Researcher: The target is a Hypocreales protein, possibly a single domain, listed as "Chromosome 3, complete genome": MDQPTIPILTISLSRHLHGRDINEELKEEWSKAKVSSTTASRFTNVGFDLNADGSNLGVLKTKLEEREWSGVIIGWCTRGNIEFTELFESVVAVCVDYALLRKQGNTSLKEPKLIFCRGPQDLINATLRNFPSDN

The starting design is a 73-residue minibinder: MSVKERFKRLIEYYKANGILSDEAEKIFKRFLEEVKDEGILAFFIRLFEQVKGDPSVPIIARVMLKHFKRLLN

The predicted pose of the binder on its target:
């Protein structure tokens, strides 16, 4: 049986700023007791650890192209921090390019939802408000 | 309300709030008039609505200005 889950990519500076890989934060947040296993099983959460100097933006483009993501979460750390203004612009540009390219290449597929998460404690809520269970 | 009217109101809102320069407003309005695929327009409306009131809005507006200029080529 193929994976019937909703694939979501999360892009984060968590490794740089806090020393924690985003995949570890995803596992931790989604394993908290407030999240039922039925709810958690709806999603495939994959993390991408962005380099602070933007050196792996090309790898990000490749990661986006690996599959048809339903959602792309753009992490909280790049948004309001003046040090990362240009990096945040680059990440948004890469994600918008991906969404537009996918729309042009296959009109039967919905474009991915770009999700601007407010912090690690917002990961679950940001996901659920964009993918409600009765959709 | 039509997708084009919704986008026009977003342009007016962000211009009134000082987010869009005169140049940006012109480009956004030109994109609105020339776009054929309203699905693309709906995508950008959803993006703006996602970030409404967020401190990062000026940055996102700059990214969108670049994309609109490229798409109008």
């Amino acid at each position: 049986m193929d994976q019937p889950t909703i694939p979501i990519l999360t892009i984060s500076l968590s490794r740089h700023l806090h020393g924690r890989d985003i995949n570890e934060e995803l596992k931790e947040e989604w394993s908290k007791a407030k999240v039922s296993s039925t709810t958690a099983s709806r999603f495939t959460n994959v993390g991408f650890d962005l380099n602070a100097d933007g050196s792996n933006l090309g790898v990000l483009k490749t990661k986006l192209e690996e599959r048809e993501w339903s959602g792309v979460i753009i992490g909280w750390c790049t948004r309001g921090n003046i040090e990362f203004t240009e990096l945040f612009e680059s990440v948004v540009a890469v994600c918008v390019d991906y969404a537009l390219l996918r729309k042009q290449g296959n009109t039967s597929l919905k474009e991915p939802k770009l999700i601007f998460c407010r912090g690690p404690q917002d990961l679950i809520n940001a996901t659920l408000r964009n993918f409600p269970s009765d959709n | 309300m039509s997708v084009k009217e919704r986008f026009k109101r977003l342009i007016e809102y962000y211009k009134a709030n000082g987010i869009l320069s005169d140049e940006a407003e012109k480009i956004f309005k030109r994109f609105l008039e020339e776009v054929k695929d309203e699905g693309i327009l709906a995508f950008f409306i959803r993006l703006f609505e996602q970030v409404k009131g967020d401190p990062s809005v000026p940055i996102i507006a700059r990214v969108m200005l670049k994309h609109f200029k490229r798409l109008l080529n």

Where do they meet?

Modeller: Binder helices 3 and 4 cover a hydrophobic patch formed by target F88, V92, A93, V96 and L100, all helical, and strand residues L114 and F116. Around it lie the target's charged R79, E89, D97, K103 and E111. Every structure and binding outcome here is computed, not measured.

Researcher: Would the binder change I60->V beat the starting design, our first baseline?

Modeller: Probably not; they are predicted to be even. In helix 4, I60 rests against target F116, while the shorter valine only grazes F88. Contacts shift elsewhere too, including a new salt bridge from binder K66 to target E89, which may compensate. I60 stays.

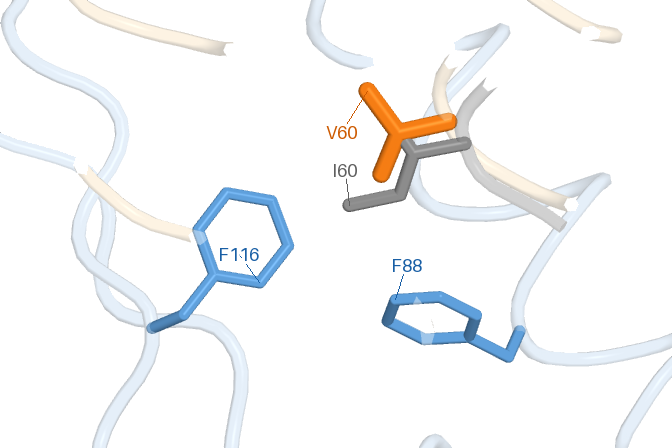
Binder I60->V beside target F88 and F116, with the old side chain gray, the new one orange and target residues blue. Here and below, any dashes link polar atoms that lie close in one sampled model; the description keeps to bonds found in a majority of the models.

Researcher: Would you call R46->M/V63->D a stronger or weaker binder?

Modeller: Far weaker, by prediction. In the baseline, R46 on helix 3 pairs with target E111, and V63 on helix 4 meets target V92 and A93. The candidate cannot be placed reliably, but losing a salt bridge and burying a charge could both hurt.

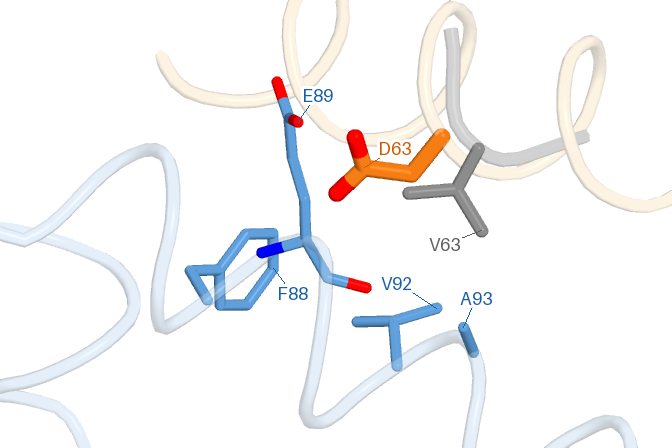
Binder V63->D with target F88, E89, V92 and A93.

Researcher: Does S56->Y/R62->I improve on the baseline?

Modeller: No, predicted binding declines sharply, leaving no trustworthy arrangement. On helix 4, S56 touches target F88 and R62 pairs with target E89. Isoleucine cannot keep that pairing and tyrosine adds bulk, though their effects cannot be separated.

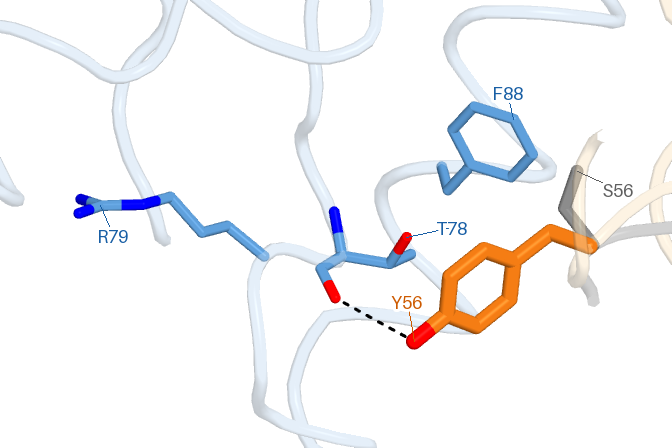
Binder S56->Y with target T78, R79 and F88.

Researcher: I only have budget for improvements. Does L47->Y qualify?

Modeller: It doesn't; predicted binding goes down. L47, on helix 3, lies against target L114 and F116. The new contacts are uncertain, but a larger ring with a hydroxyl may fit poorly along this hydrophobic strand.

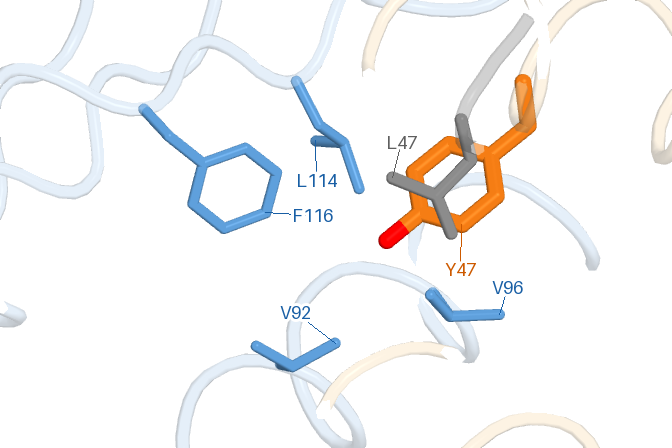
Binder L47->Y with target V92, V96, L114 and F116.

Researcher: Would H67->K bind more weakly or more strongly?

Modeller: Probably neither; the predictions are roughly equal. H67, on helix 4, touches target V96 and hydrogen-bonds to D97. Lysine keeps V96, forms a salt bridge with D97 and hydrogen-bonds to the A93 backbone. These bring no evident advantage, so the baseline stands.

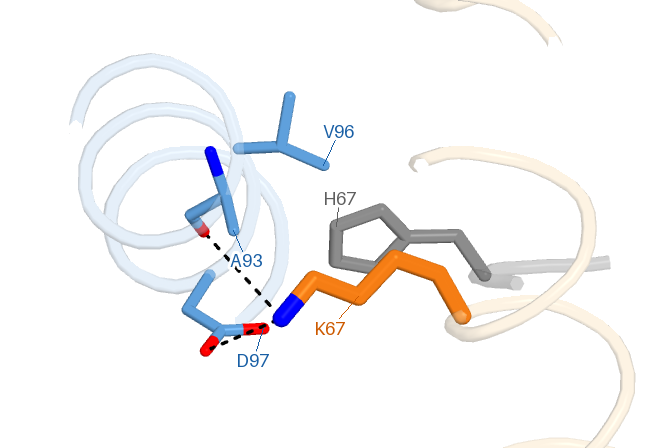
Binder H67->K with target A93, V96 and D97.

Researcher: If F44->V/I60->W were built, would it beat the baseline?

Modeller: Probably not; it is predicted to fall short. F44, on helix 3, covers target V96 and L100, and I60 meets target F116. Valine may leave a gap and tryptophan may crowd the patch, though there is no dependable structure to check.

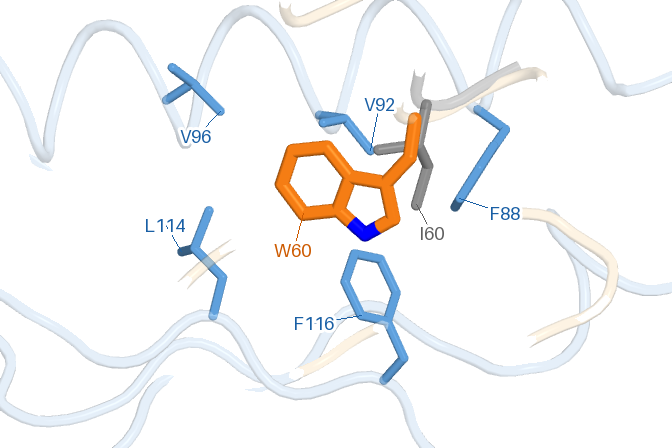
Binder I60->W with target F88, V92, V96, L114 and F116.

Researcher: Is the result of I40->V stronger or weaker?

Modeller: Neither; modelled binding is comparable. This helix 3 position trades contact with target K103 for L100, apparently an even exchange. I40 stays.

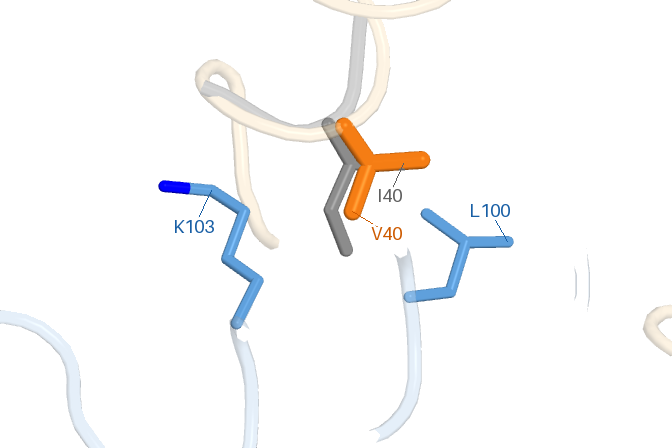
Binder I40->V with target L100 and K103.

Researcher: Compared with the baseline, does D54->E/I59->V improve binding?

Modeller: Yes, predicted binding improves, making this the new baseline. Loop residue 54 keeps its salt bridge to target R79. On helix 4, valine retains target F88 and E89 but gives up T85. Glutamate's reach or valine's compactness may help; this pair alone cannot say which.

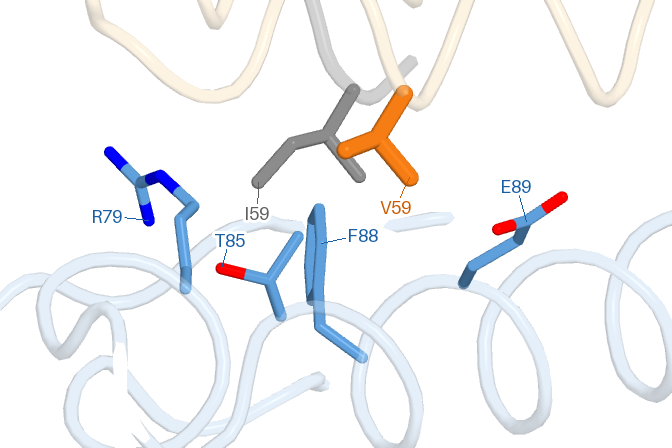
Binder I59->V with target R79, T85, F88 and E89.

Researcher: Does F43->W/V63->R earn a place in my budget?

Modeller: It doesn't; expected binding drops steeply, and no credible complex emerges. F43, on helix 3, nestles among target V96, A99, L100, E111 and L114, while V63 meets target V92, A93 and V96. Tryptophan may be too large, and arginine would bring a long, charged chain into a nonpolar spot.

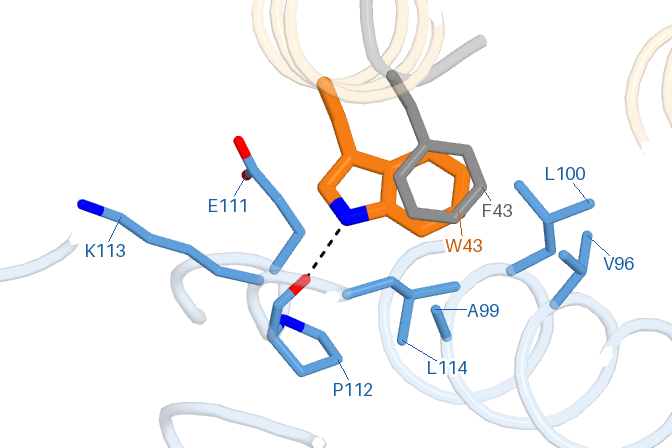
Binder F43->W with target V96, A99, L100, E111 and L114.

Researcher: Would I40->L/L47->F be weaker than the baseline, or stronger?

Modeller: Much weaker, the prediction suggests, with its placement unresolved. I40 contacts target L100 and K103, and L47 contacts target L114 and F116. As with tyrosine, a ring at 47 may fit badly, although the change at 40 could contribute.

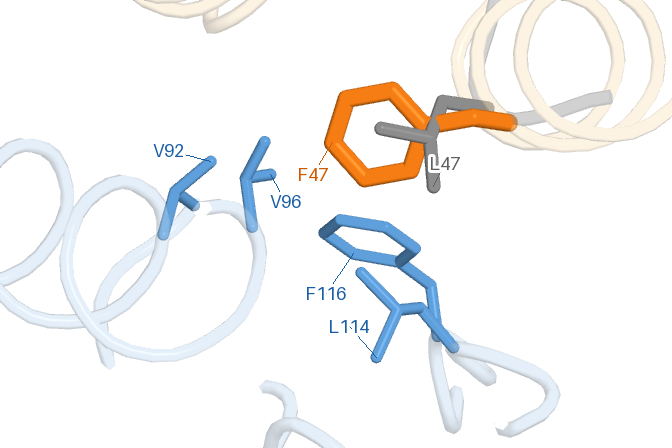
Binder L47->F with target V92, V96, L114 and F116.

Researcher: Would a K29->L/K66->R candidate beat the baseline?

Modeller: Most likely, yes; it is predicted to bind better, and both changes carry forward. Position 29, on helix 2, has no lasting target contact either way. K66, on helix 4, also has none, but arginine forms a salt bridge with target D97, while binder H67 lets go of D97. That bridge may explain the gain, but it is not tested alone.

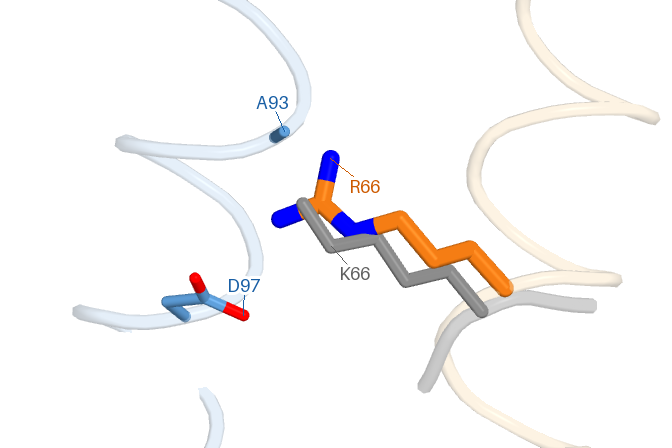
Binder K66->R with target A93 and D97.

Researcher: If E54->D were made, would you call it stronger or weaker?

Modeller: Weaker, as modelled. Glutamate pairs with target R79 and R118, whereas the shorter aspartate reaches only R79. Binder H67 regains its hydrogen bond to target D97, evidently without making up the loss. Length seems to matter, and E54 stays.

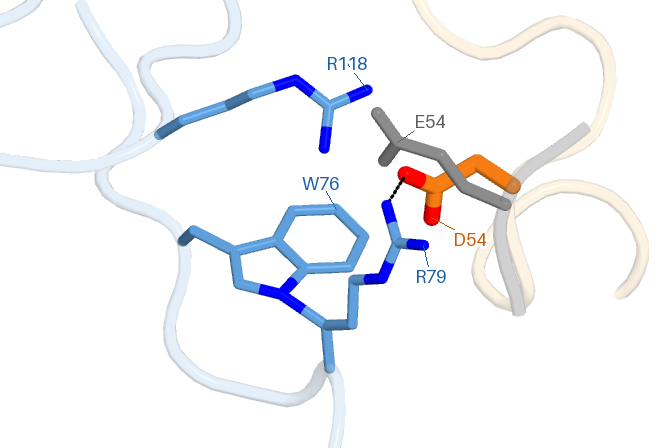
Binder E54->D with target W76, R79 and R118.

Researcher: Does the E54->W/S56->W version have improved binding?

Modeller: No, predicted binding is on a par. W54 lies against target R79 and R118 in place of the salt bridges, and position 56 extends from target F88 to T78, R79 and T85 as well. Broader contact may offset the lost charge pairing. Neither change is kept.

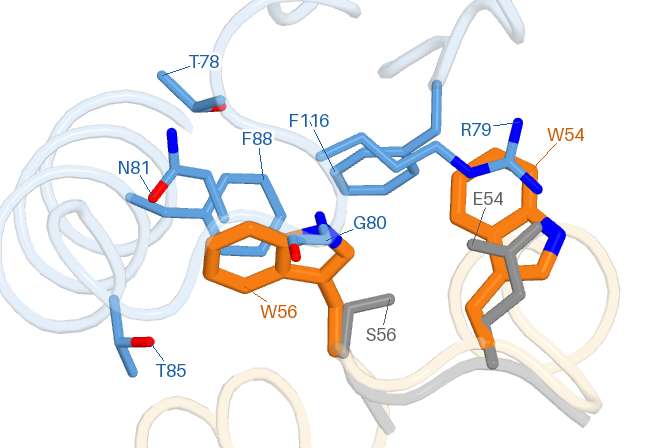
Binder E54->W/S56->W with target T78, R79, T85 and F88.

Researcher: Does H67->F qualify for the budget?

Modeller: It qualifies; predicted binding rises greatly, and this becomes the baseline. H67 by now touches only target L100, whereas phenylalanine spans V96, L100 and L101. A nonpolar ring probably suits this hydrophobic stretch of helix better than histidine or lysine. Binder S56 loses contact with target F88.

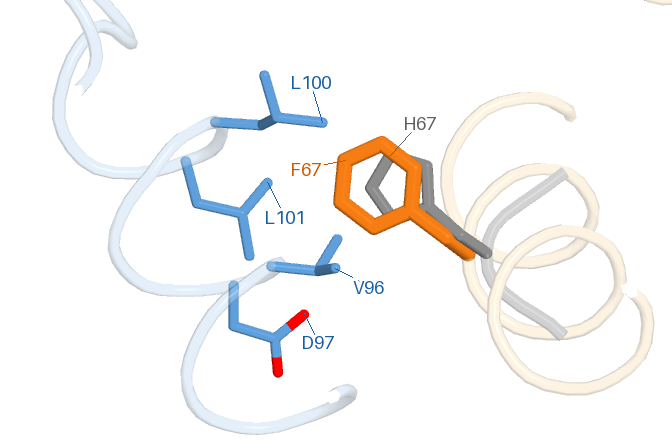
Binder H67->F with target V96, D97, L100 and L101.

Researcher: Would V59->M bind more weakly or more strongly?

Modeller: More weakly, by prediction. Methionine keeps target F88 and E89 and adds T85, and binder S56 regains F88. The contacts don't explain the decline, though compact valine may simply fit more easily. V59 stays.

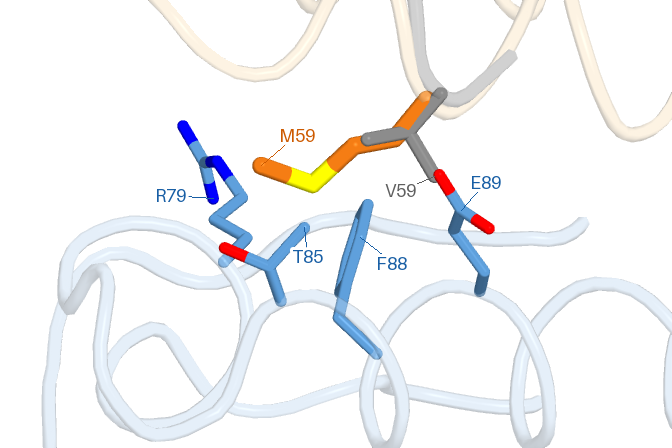
Binder V59->M with target R79, T85, F88 and E89.

Researcher: Assuming R62->Y/R70->A were built, would it beat the baseline?

Modeller: Probably not; it is predicted to fall far short, with no reliable binding geometry. These helix 4 arginines pair with target E89 and D97, respectively. Neutral replacements remove both salt bridges, a plausible cost against this acidic edge.

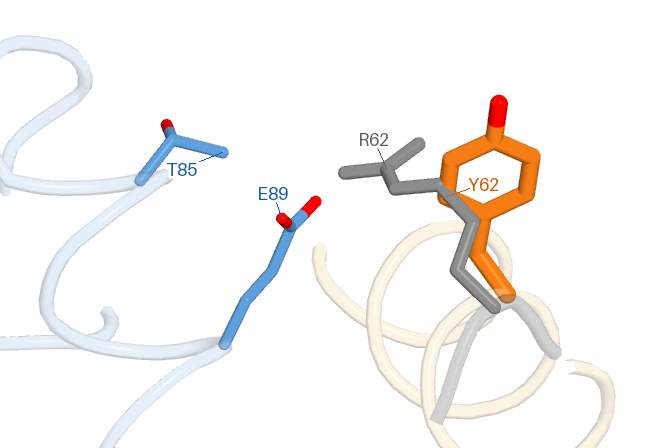
Binder R62->Y with target T85 and E89.

Researcher: Would F67->Y/L71->E give a stronger or weaker binder?

Modeller: Weaker, as computed. Tyrosine keeps target L100 but loses V96 and L101. Nearby on helix 4, L71 only brushes target L101. Both new residues hydrogen-bond to target Q104, which seems a poor return for the lost hydrophobic contact.

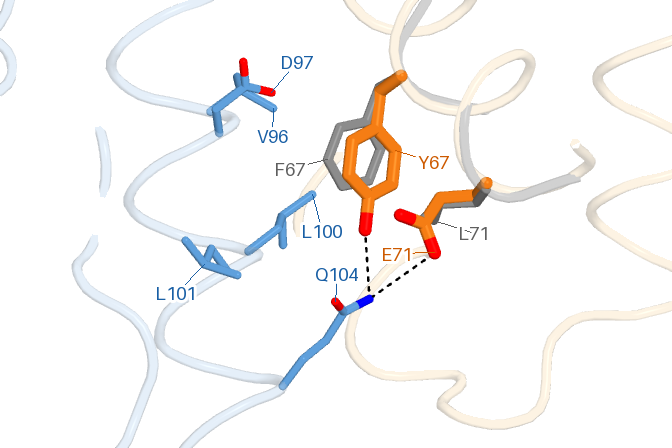
Binder F67->Y/L71->E with target V96, L100, L101 and Q104.

Researcher: Against the present baseline, does E54->D improve binding?

Modeller: No, predicted binding declines again. Here both acids pair only with target R79, and binder S56 regains target F88. The preference for glutamate therefore persists without the R118 bridge, and the contacts don't fully explain it.

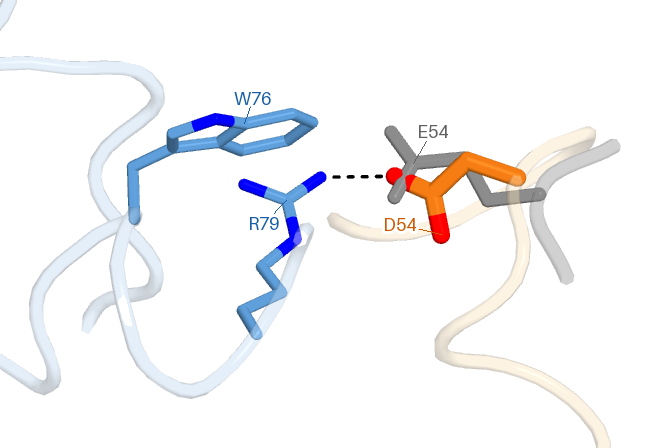
Binder E54->D with target W76 and R79.

Researcher: Is F43->W/R70->Y worth budgeting for?

Modeller: It isn't; predicted binding falls heavily, and the new contacts cannot be trusted. F43 fits among target V96, A99, L100 and L114, and R70 pairs with target D97. Crowding, the lost salt bridge, or both could be responsible.

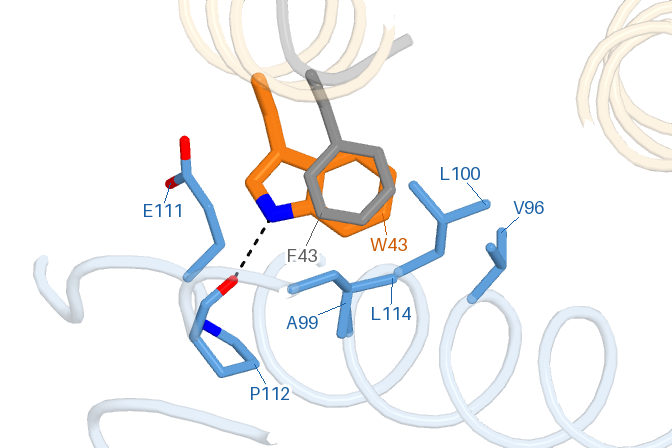
Binder F43->W with target V96, A99, L100 and L114.

Researcher: Which design is best overall?

Modeller: The one carrying K29->L/D54->E/I59->V/K66->R/H67->F. It is predicted to bind far better than the start, with a confidently modelled interface.

Its sequence is: MSVKERFKRLIEYYKANGILSDEAEKIFLRFLEEVKDEGILAFFIRLFEQVKGEPSVPVIARVMLRFFKRLLN

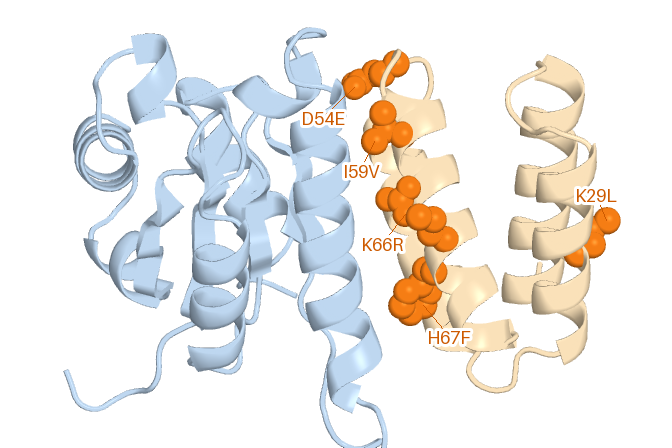
The final complex, with the target pale blue, the binder pale orange and side chains that differ from the start as orange spheres.

Researcher: What does this target want from a binder?

Modeller: The predictions favor a closely fitted hydrophobic center. Binder F43 and F44 cover target V96 and L100, while aliphatic L47, V51 and I60 meet target F116. Small V59 and V63 lie along the target helix. The clearest single gain is phenylalanine at 67, reaching target V96, L100 and L101.

Around that center, they favor complementary charges: binder E54, in preference to aspartate, against target R79, and binder R62, R66 and R70 along the acidic edge. In the final model R62 and R66 pair with target E89, and R70 with D97. Binder D37 and R46 pair with target K103 and E111, and binder Q50 hydrogen-bonds to the target strand's backbone.

They disfavor aromatic rings at 47 and methionine at 59. Charge at 63, tryptophan at 43 or 60, tyrosine at 67, and removing arginine from 62 or 70 also look risky, although that evidence comes only from paired changes.